The binder, an antibody Fv, covered a surface of a DUF1292 domain-containing protein from Tissierellia made up of several strands, their connecting loops and an adjoining helix. Hydrophobic side chains lay there among many acidic ones. All structures were computed, and each verdict on binding came from calculation rather than measurement.

Target sequence: MPEKHIFYDALGNEIEFVVKAKFNFDDQEYVALLPAKEIDALTYILKIEMNDDGEEVLVHVDDEELEEATDIYEEIIKNHLQ

Starting design: VH: QVQLQESGPGLVKPSETLSLTCTVSGGSTKYQLFVWGWIRQPPGKGLEWIGSIYQGGSTYYNPSLKSRVTISVDTSKNQFSLKMNSMTAADTAVYYCARGYYLFRSSSEYLLSFYLHYWGQGTLVTVSS VL: QSALTQPPSVSGAPGQRVAISCTGSSANIGAGNGVHWYQQLPRTAPKLLIYGNSRRPSGVPDRFSGSQSGTSASLVITGLQPEDEADYFCQSFDSSLKAHVFGTGTKVTVL

Modelled complex:
């Protein structure tokens, strides 16, 4: 079964994501997430960082960094059946 | 680069409905999770979050304004809009549209919050007879 | 009453250090909801300065730094420059109000 994560937004609404991939590039860790309950949902790539309290947070990947992360993710997906 | 521009009337009569549109241009959105927001600032005063809409269509409103606010998206025109009914003089402000991003705690059931990275220039809306 | 309180003004001479406090509660900063900071130059839109307590977006000088402890946050400007004269606002989410909230704002004056 695919790995699923459920987040609650700050208003208490459930946001369910499927983890499509976790991968590393240039000492940064990334996760690809797909909203589980949305028709025509898009995959989102976020990076995993540590905050000052030692908790993992998922943060926005800006455009330049995202281009490289995107290439890696798409290669992973293409190689899934091999 | 993402650019945002507010448009709409600068003068609204008391009790009428404000309608503003934010036109978005530039920037790639592939694989990016973001939120659109409306924020206002009365002249010489602080900032107030009006509401936001994330790209999946879910809307979130400031509870103090929720009864009279609607935010919507028209993806075919790269626009998102604000409607606020029952305007009063207290609603006179500069209105900003903005694009923002969330921080998620991966081990937590709550978002950290969103921050607003790209802002429009702002448009002054005066409520006067 | 604002959920995030800031001093109305702070001042410093060029080259000095100033600190701006953002005082919240267990429902916002104390809940770990993250603190963001905006600079607003006169007659302009706010500009993101710090996000997620201490992260600087590209293009923001490293003389700006942010921190969070308990229910409060702080923005520190070192090496104060004349162009830093602006209004500064903190922002977080308040779980009790169920609203994104901005601080009361602080005017920084460069002497």

Binder residues carry the prefix H: (heavy chain) or L: (light chain), target residues carry none, and numbering is sequential along each chain. Each mutant was made from, and compared with, the best design up to that point, called the working design.

## Mutant 1

The edits were H:Tyr31→Asn in CDR-H1 and H:Tyr60→Phe in CDR-H2. H:Tyr31 had rested against Thr43, Ile45 and the helix residues Thr70, Tyr73 and Glu74, hydrogen-bonding to Glu74 and, backbone to backbone, to Ile45. H:Tyr60 had touched Leu11 and hydrogen-bonded to Asp9.

The calculation strongly disfavored this mutant and could not place it reliably on the target. Losing a large ring at one site and a hydroxyl at the other could each have contributed.

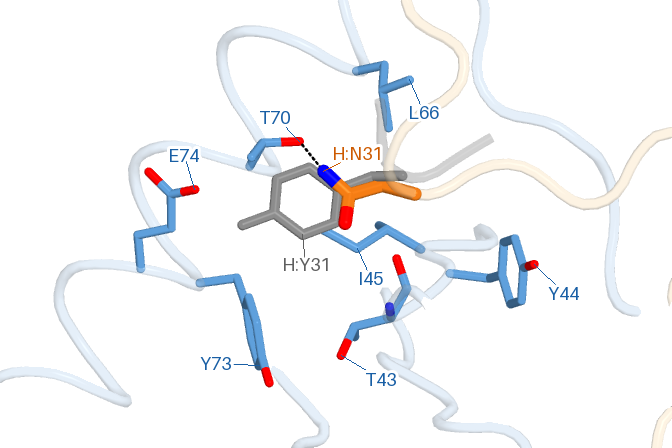
H:Tyr31→Asn is shown near Ile45, Thr70, Tyr73 and Glu74, with the old side chain gray, the new one orange and target residues blue. Throughout, dashed lines are the polar contacts of just the one model drawn; a bond that most other predictions lack is treated as absent in the text.

## Mutant 2

H:Tyr60→Val replaced the partner of Asp9 and Leu11, and H:Tyr115→Gln changed a CDR-H3 residue that grazed His60.

The pair was predicted to weaken binding. Valine kept the Leu11 contact but could not hydrogen-bond to Asp9, a plausible cost, while glutamine stayed marginal. H:Ser106 also lost its side-chain bond to Glu56.

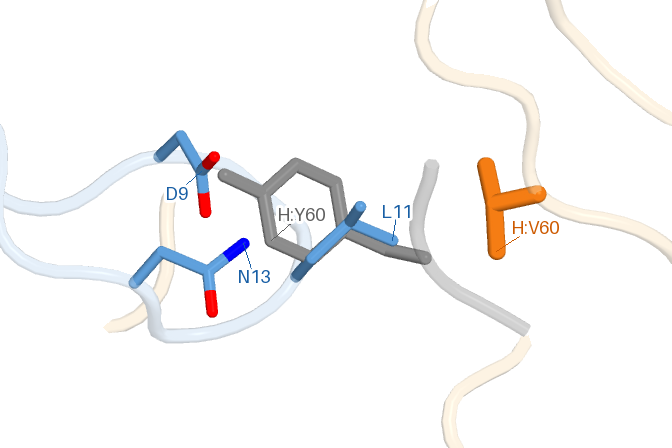
H:Tyr60→Val is shown with Asp9, Leu11 and Asn13.

## Mutant 3

H:Tyr31→Gly removed the side chain lying between Ile45 and the helix. H:Tyr110→Asn altered a CDR-H3 residue that only brushed Tyr8 and Asp9.

Binding was predicted to be severely impaired, and no dependable arrangement of the complex emerged. The extensive contacts of H:Tyr31 made its loss the likelier cause.

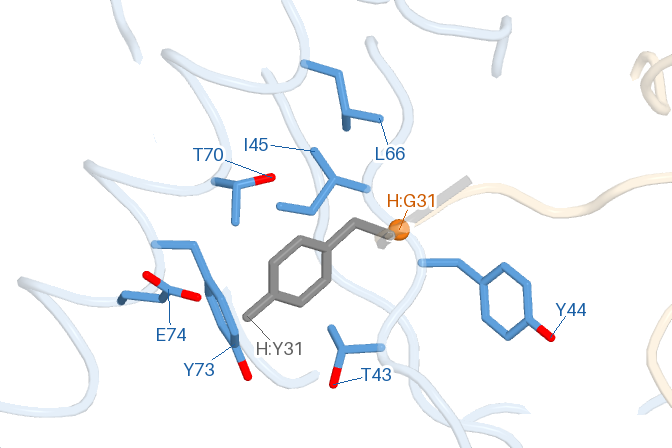
H:Tyr31→Gly is shown with Ile45, Thr70, Tyr73 and Glu74.

## Mutant 4

H:Tyr31→Gly was next combined with H:Tyr102→Phe, at a CDR-H3 position on the fringe of Leu58 and His60.

The calculation disfavored this combination. Glycine preserved the backbone bond to Ile45 but none of the packing, and phenylalanine remained peripheral. The backbone bond alone apparently could not stand in for a side chain reaching the helix.

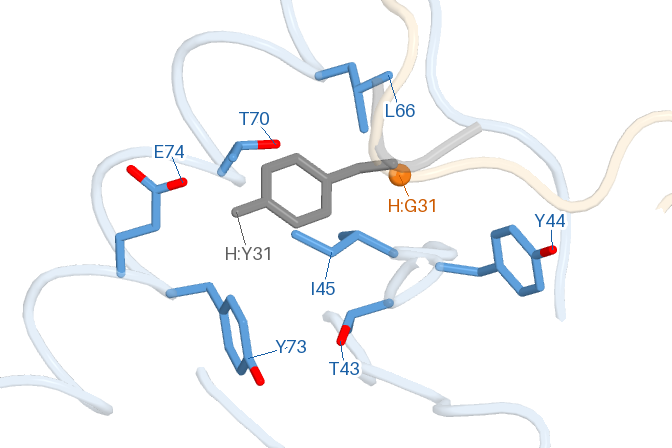
H:Tyr31→Gly is shown beside Thr43, Ile45, Thr70 and Tyr73.

## Mutant 5

H:Leu33→Thr changed a CDR-H1 contact with Tyr44. H:Glu109→Met changed a CDR-H3 residue that lay against Tyr8 and paired with its backbone.

Weaker binding was predicted. Threonine still met Tyr44, and methionine kept only the backbone bond. Contacts from H:Gln32 to His60, H:Gln55 to Tyr44 and H:Leu103 to Val59 disappeared, suggesting a diffuse loosening that could not be assigned to either edit.

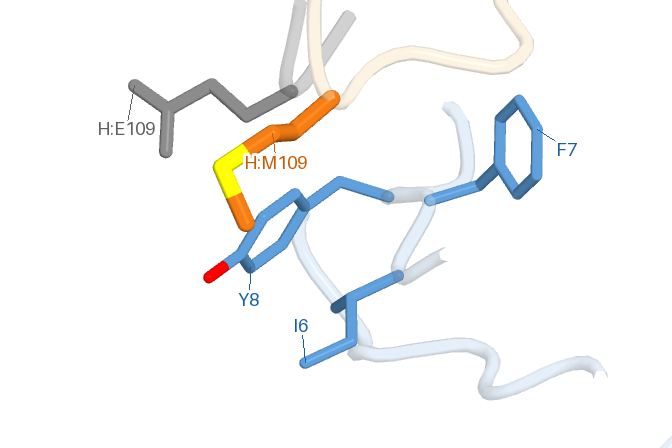
H:Glu109→Met is shown with Ile6, Phe7 and Tyr8.

## Mutant 6

Both H:Ser106→Asp and H:Leu112→Ile lay in CDR-H3. The serine had bonded to Glu56 through side chain and backbone and touched Leu58, whereas the leucine had no consistent partner.

Predicted binding was essentially unchanged, and the working design stood. Aspartate retained the backbone bond but brought a negative charge close to Glu55. Isoleucine reached Ala10, which may have offset that repulsion.

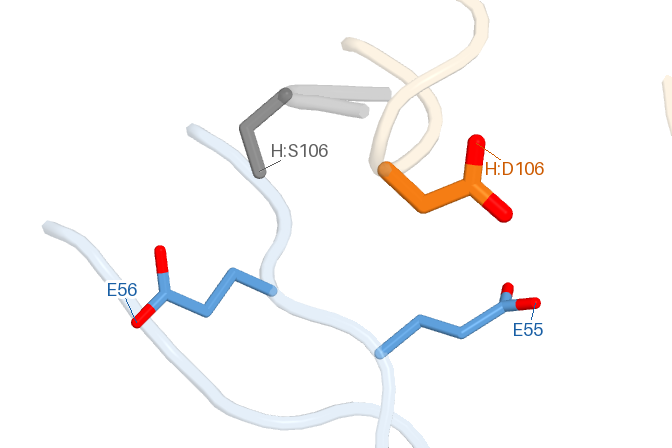
H:Ser106→Asp is shown with Glu55 and Glu56, with the old binder laid onto the new pose.

## Mutant 7

H:Leu33→Phe enlarged a neighbor of Tyr44, and H:Tyr54→Lys in CDR-H2 replaced a hydrogen-bond partner of Glu38.

The calculation had no real preference, so neither edit was kept. Phenylalanine maintained the Tyr44 contact, while lysine formed no salt bridge with Glu38 and merely skimmed Ile15. The Glu38 bond thus seemed dispensable in this combination.

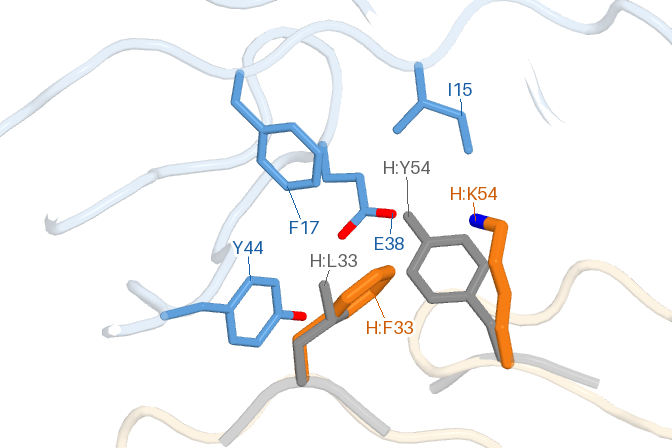
H:Leu33→Phe and H:Tyr54→Lys are shown with Ile15, Phe17, Glu38 and Tyr44.

## Mutant 8

H:Ser28→Arg changed a CDR-H1 residue that scarcely reached Asp63. H:Phe104→Ile changed a CDR-H3 residue that lay against Leu46 and Leu58 and paired with the Leu58 backbone.

These edits were predicted to strengthen binding, and both entered the working design. Arginine touched Leu66 and bonded to Asp63 through its own backbone. Isoleucine kept the Leu58 interactions and exchanged Leu46 for Phe7. A branched aliphatic group may have suited this hydrophobic patch, and a positive charge the acidic surroundings, but the contributions were not separated.

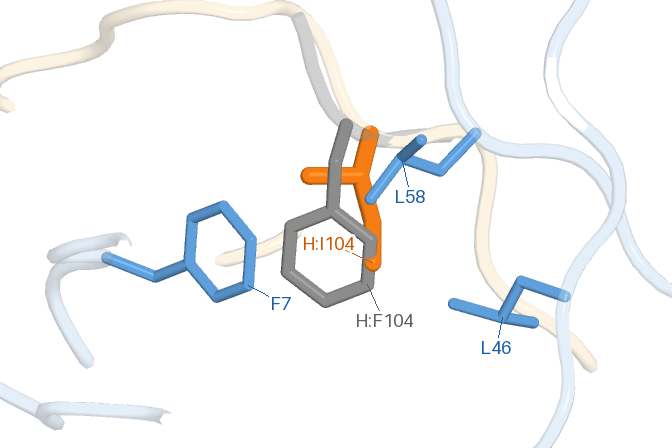
H:Phe104→Ile is shown with Phe7, Leu46 and Leu58.

## Mutant 9

The edits were H:Gln32→Tyr and H:Tyr60→Arg. The CDR-H1 glutamine had touched His60 and Leu66 and bonded to Asp63 and the Val61 backbone. H:Tyr60 had bonded to Asp9 and touched Ala10.

This mutant was predicted to impair binding. The new tyrosine kept most of the glutamine's partners, though not Val61. Arginine, despite its charge, contacted only Ala10. As with valine at this position, losing the Asp9 bond was a likely cost.

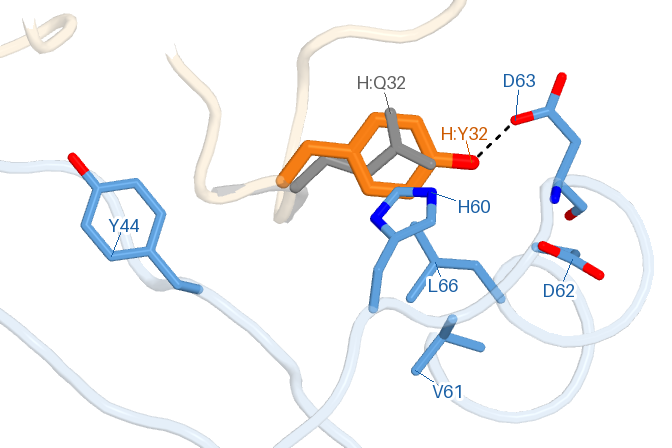
H:Gln32→Tyr is shown with His60, Val61, Asp63 and Leu66.

## Mutant 10

H:Tyr54→Val replaced a ring that, in the current working design, touched and hydrogen-bonded to Tyr44. H:Tyr101→Ser replaced a CDR-H3 ring resting against His60.

A large drop in binding was predicted. Valine had no lasting target contact, while serine still touched His60 and hydrogen-bonded to it. Since H:Tyr54 had been replaced earlier without evident cost, suspicion fell more on the loss of H:Tyr101.

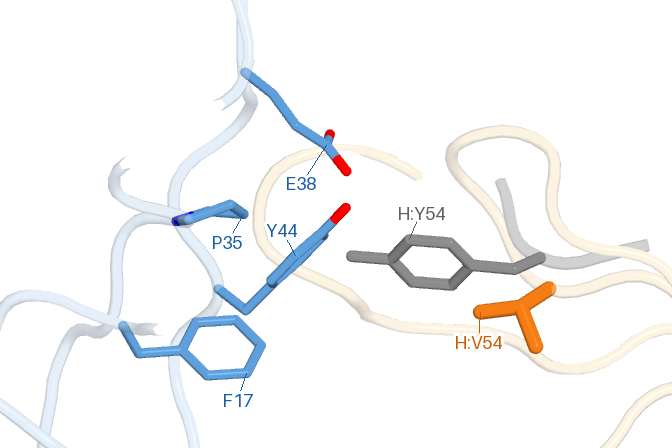
H:Tyr54→Val is shown with Phe17, Pro35, Glu38 and Tyr44.

## Mutant 11

H:Tyr101→Leu altered the His60 contact, and H:Arg105→Lys in CDR-H3 altered a salt bridge with Glu55.

The calculation heavily disfavored the pair. Leucine still met His60, and lysine kept the salt bridge and touched Val57. However, H:Gln32 lost its hold on His60 and Asp63, so the H:Tyr101 ring may have helped position neighboring CDR-H1.

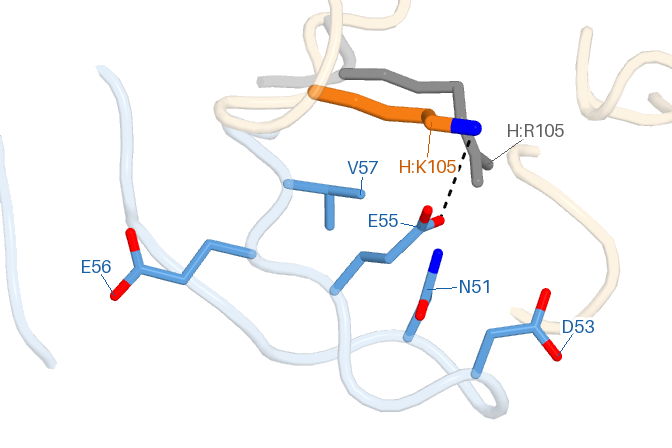
H:Arg105→Lys is shown with Asp53, Glu55 and Val57.

## Mutant 12

H:Gln55→Tyr in CDR-H2 was paired with H:Tyr101→Gln. The original residues had touched Tyr44 and His60, respectively.

Binding was predicted to weaken greatly. The new tyrosine spread across Ile15, Phe17, Pro35 and Tyr44, and glutamine remained against His60. These contacts did not explain the result, although it matched the other mutants lacking H:Tyr101.

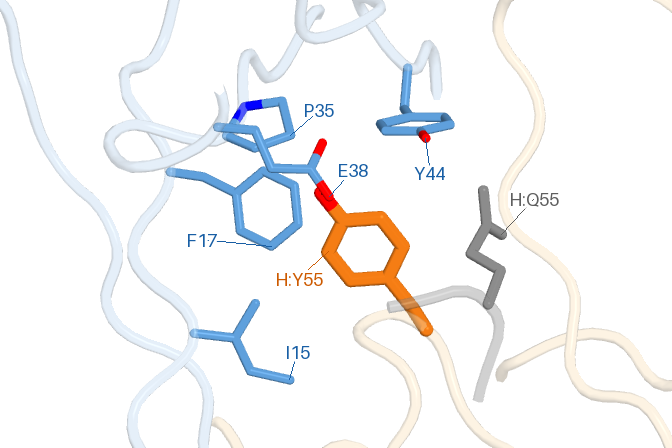
H:Gln55→Tyr is shown with Ile15, Phe17, Pro35 and Tyr44, with the old binder laid onto the new pose.

## Mutant 13

H:Ser106→Leu changed a residue that by now held only a backbone bond with Glu56. H:Tyr110→Asn changed one at the margin of Tyr8 and Asp9.

The calculation favored this mutant, which became the working design. Leucine kept the backbone bond and settled against Phe7, Glu56 and Leu58, while asparagine made only glancing contacts. Covering more of the hydrophobic patch beside H:Ile104 was the probable benefit, though leucine was not tested alone.

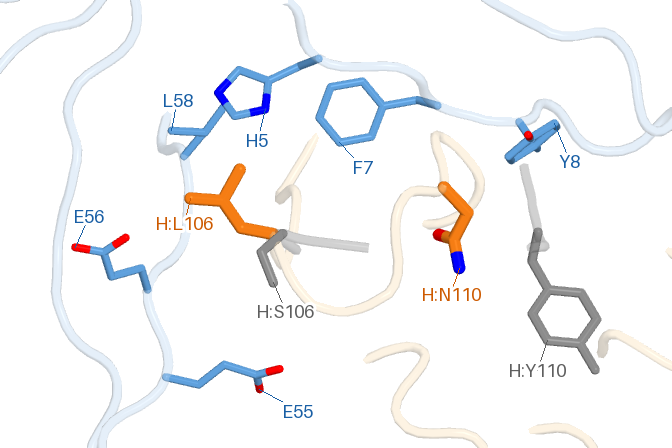
H:Ser106→Leu and H:Tyr110→Asn are shown with Phe7, Tyr8, Glu56 and Leu58.

## Mutant 14

H:Tyr101→Arg and H:Leu103→Phe replaced CDR-H3 residues that had touched His60 and the Val57 and Val59 pair, respectively.

The pair was predicted to impair binding severely. Arginine formed a salt bridge with Asp63 and bonded to the Val61 backbone, but left His60. Phenylalanine abandoned both valines, and the salt bridge from H:Lys30 to Glu74 was lost. The new polar bonds apparently could not make up for the lost packing.

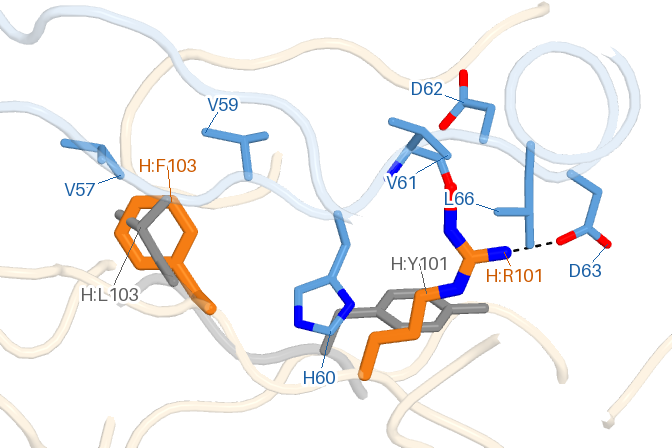
H:Tyr101→Arg and H:Leu103→Phe are shown with Val57, Val59, His60, Val61 and Asp63.

## Mutant 15

H:Tyr31→Arg replaced the ring spanning Thr43, Ile45 and the helix, now including Leu66. H:Ile104→Val shortened the side chain against Phe7 and Leu58.

Predicted binding stayed about level, and the edits were not adopted. Arginine retained much of the tyrosine's packing and the Ile45 backbone bond, and took over the Glu74 salt bridge from H:Lys30. Valine kept the isoleucine's contacts. Position 31 therefore seemed to need reach and a partner for Glu74 more than aromaticity.

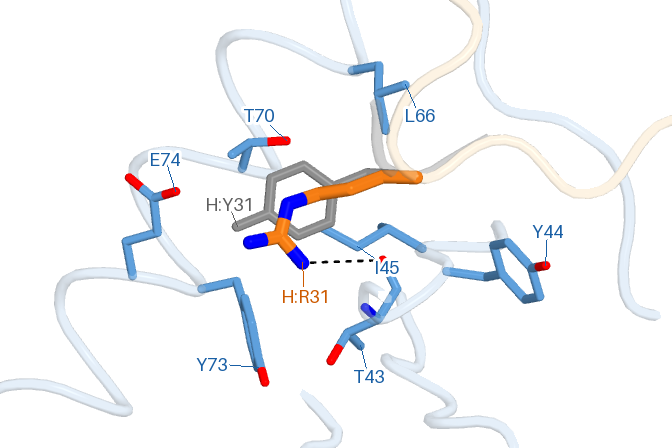
H:Tyr31→Arg is shown with Thr43, Ile45, Thr70, Tyr73 and Glu74.

## Mutant 16

The same sites, facing the helix and the Phe7 and Leu58 patch, received H:Tyr31→His and H:Ile104→Asn.

Here the calculation pointed to much weaker binding. Histidine touched Leu66 and Thr70 but no longer reached Tyr73 or Glu74. Asparagine kept its Phe7 contact but ceased packing against Leu58. Both backbone pairings survived, which suggested that a shorter side chain at 31, a polar one at 104, or both were responsible.

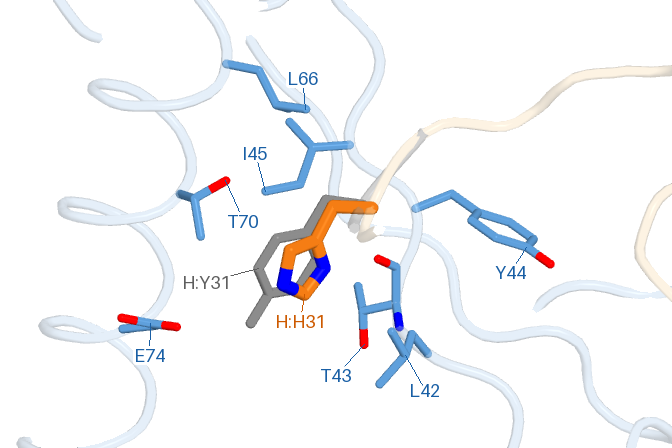
H:Tyr31→His is shown with Thr43, Ile45, Leu66, Thr70 and Glu74.

## Mutant 17

H:Thr59→Tyr changed a CDR-H2 residue in faint contact with Leu11. H:Leu112→Pro changed one that now lay against Asp9 and Ala10.

This mutant was strongly disfavored by the calculation. Neither new residue engaged the target consistently, and H:Leu106 lost Phe7. Proline, which restricts the backbone in a way the earlier isoleucine did not, may have distorted CDR-H3.

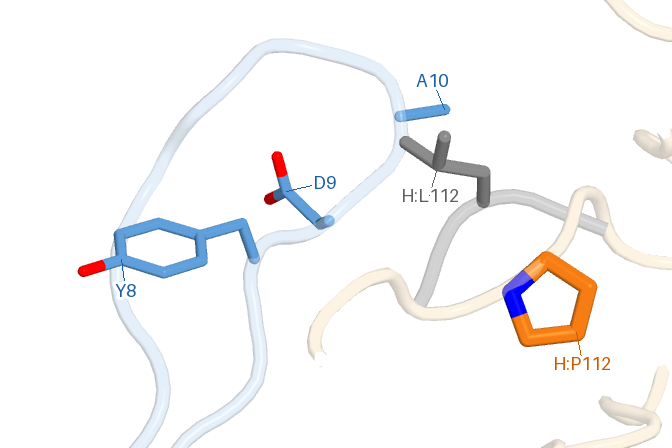
H:Leu112→Pro is shown with Tyr8, Asp9 and Ala10.

## Mutant 18

H:Gly27→Leu added a side chain in CDR-H1 at the edge of Asp63, and H:Tyr101→Lys replaced the ring against His60.

Binding was predicted to be far weaker. Lysine touched His60 and formed a salt bridge with Asp62, while leucine found no partner and adjacent H:Arg28 lost its bond to Asp63. Losing the flexible glycine may have contributed, but a salt bridge again appeared a poor substitute for H:Tyr101.

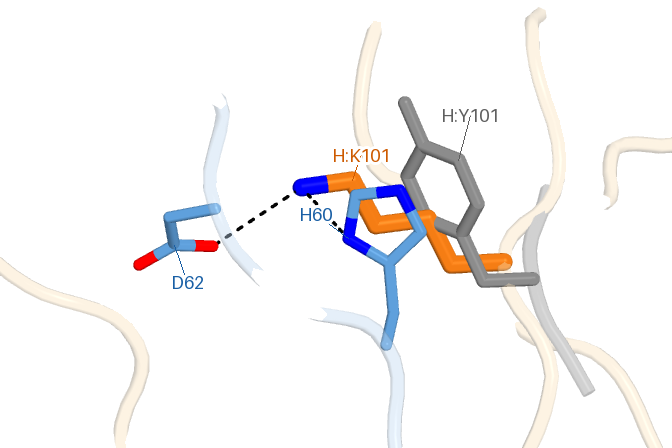
H:Tyr101→Lys is shown with His60 and Asp62.

## The final design and the target's preferences

The best design overall was mutant 13, carrying H:Ser28→Arg, H:Phe104→Ile, H:Ser106→Leu and H:Tyr110→Asn. It was predicted to bind far more strongly than the starting design, with a confidently modelled interface.

Final design: VH: QVQLQESGPGLVKPSETLSLTCTVSGGRTKYQLFVWGWIRQPPGKGLEWIGSIYQGGSTYYNPSLKSRVTISVDTSKNQFSLKMNSMTAADTAVYYCARGYYLIRLSSENLLSFYLHYWGQGTLVTVSS VL: QSALTQPPSVSGAPGQRVAISCTGSSANIGAGNGVHWYQQLPRTAPKLLIYGNSRRPSGVPDRFSGSQSGTSASLVITGLQPEDEADYFCQSFDSSLKAHVFGTGTKVTVL

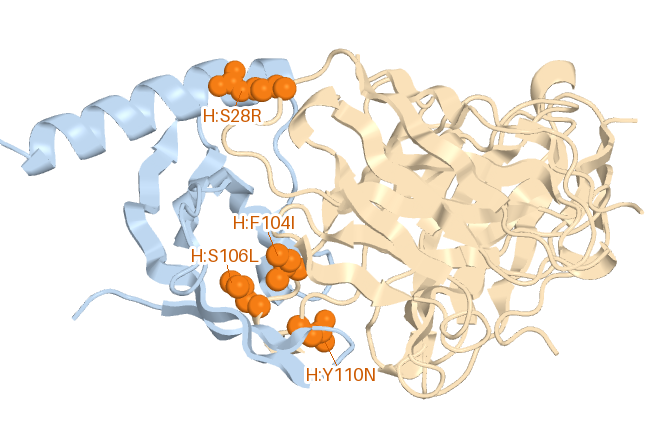
The whole final complex is shown with the target pale blue, the binder pale orange and side chains that differ from the start as orange spheres.

Because edits came in pairs, preferences at single positions remained inferences. Along the strands, the predictions favored aliphatic side chains over Phe7 and Leu58, with isoleucine or valine at H:104 and leucine at H:106. These sat within a CDR-H3 whose backbone paired with Tyr8, Glu56 and Leu58, and whose H:Leu103 covered Val57 and Val59.

At the helix, the predictions favored a long side chain at H:31, tyrosine or arginine, able to lie across Ile45, Thr70 and Tyr73 and bond to Glu74. They also favored tyrosine at H:60, bonded to Asp9, and at H:101, against His60, where every replacement belonged to a strongly disfavored mutant. In the final model, H:Lys30, H:Arg105 and L:Arg55 met the acidic rim at Glu74, Asp53 and Glu55, and Glu49, respectively.

The calculation argued against shorter residues at H:31, a polar residue at H:104, proline at H:112, and giving up either the H:60 or the H:101 tyrosine for a positive charge simply because the target was acidic.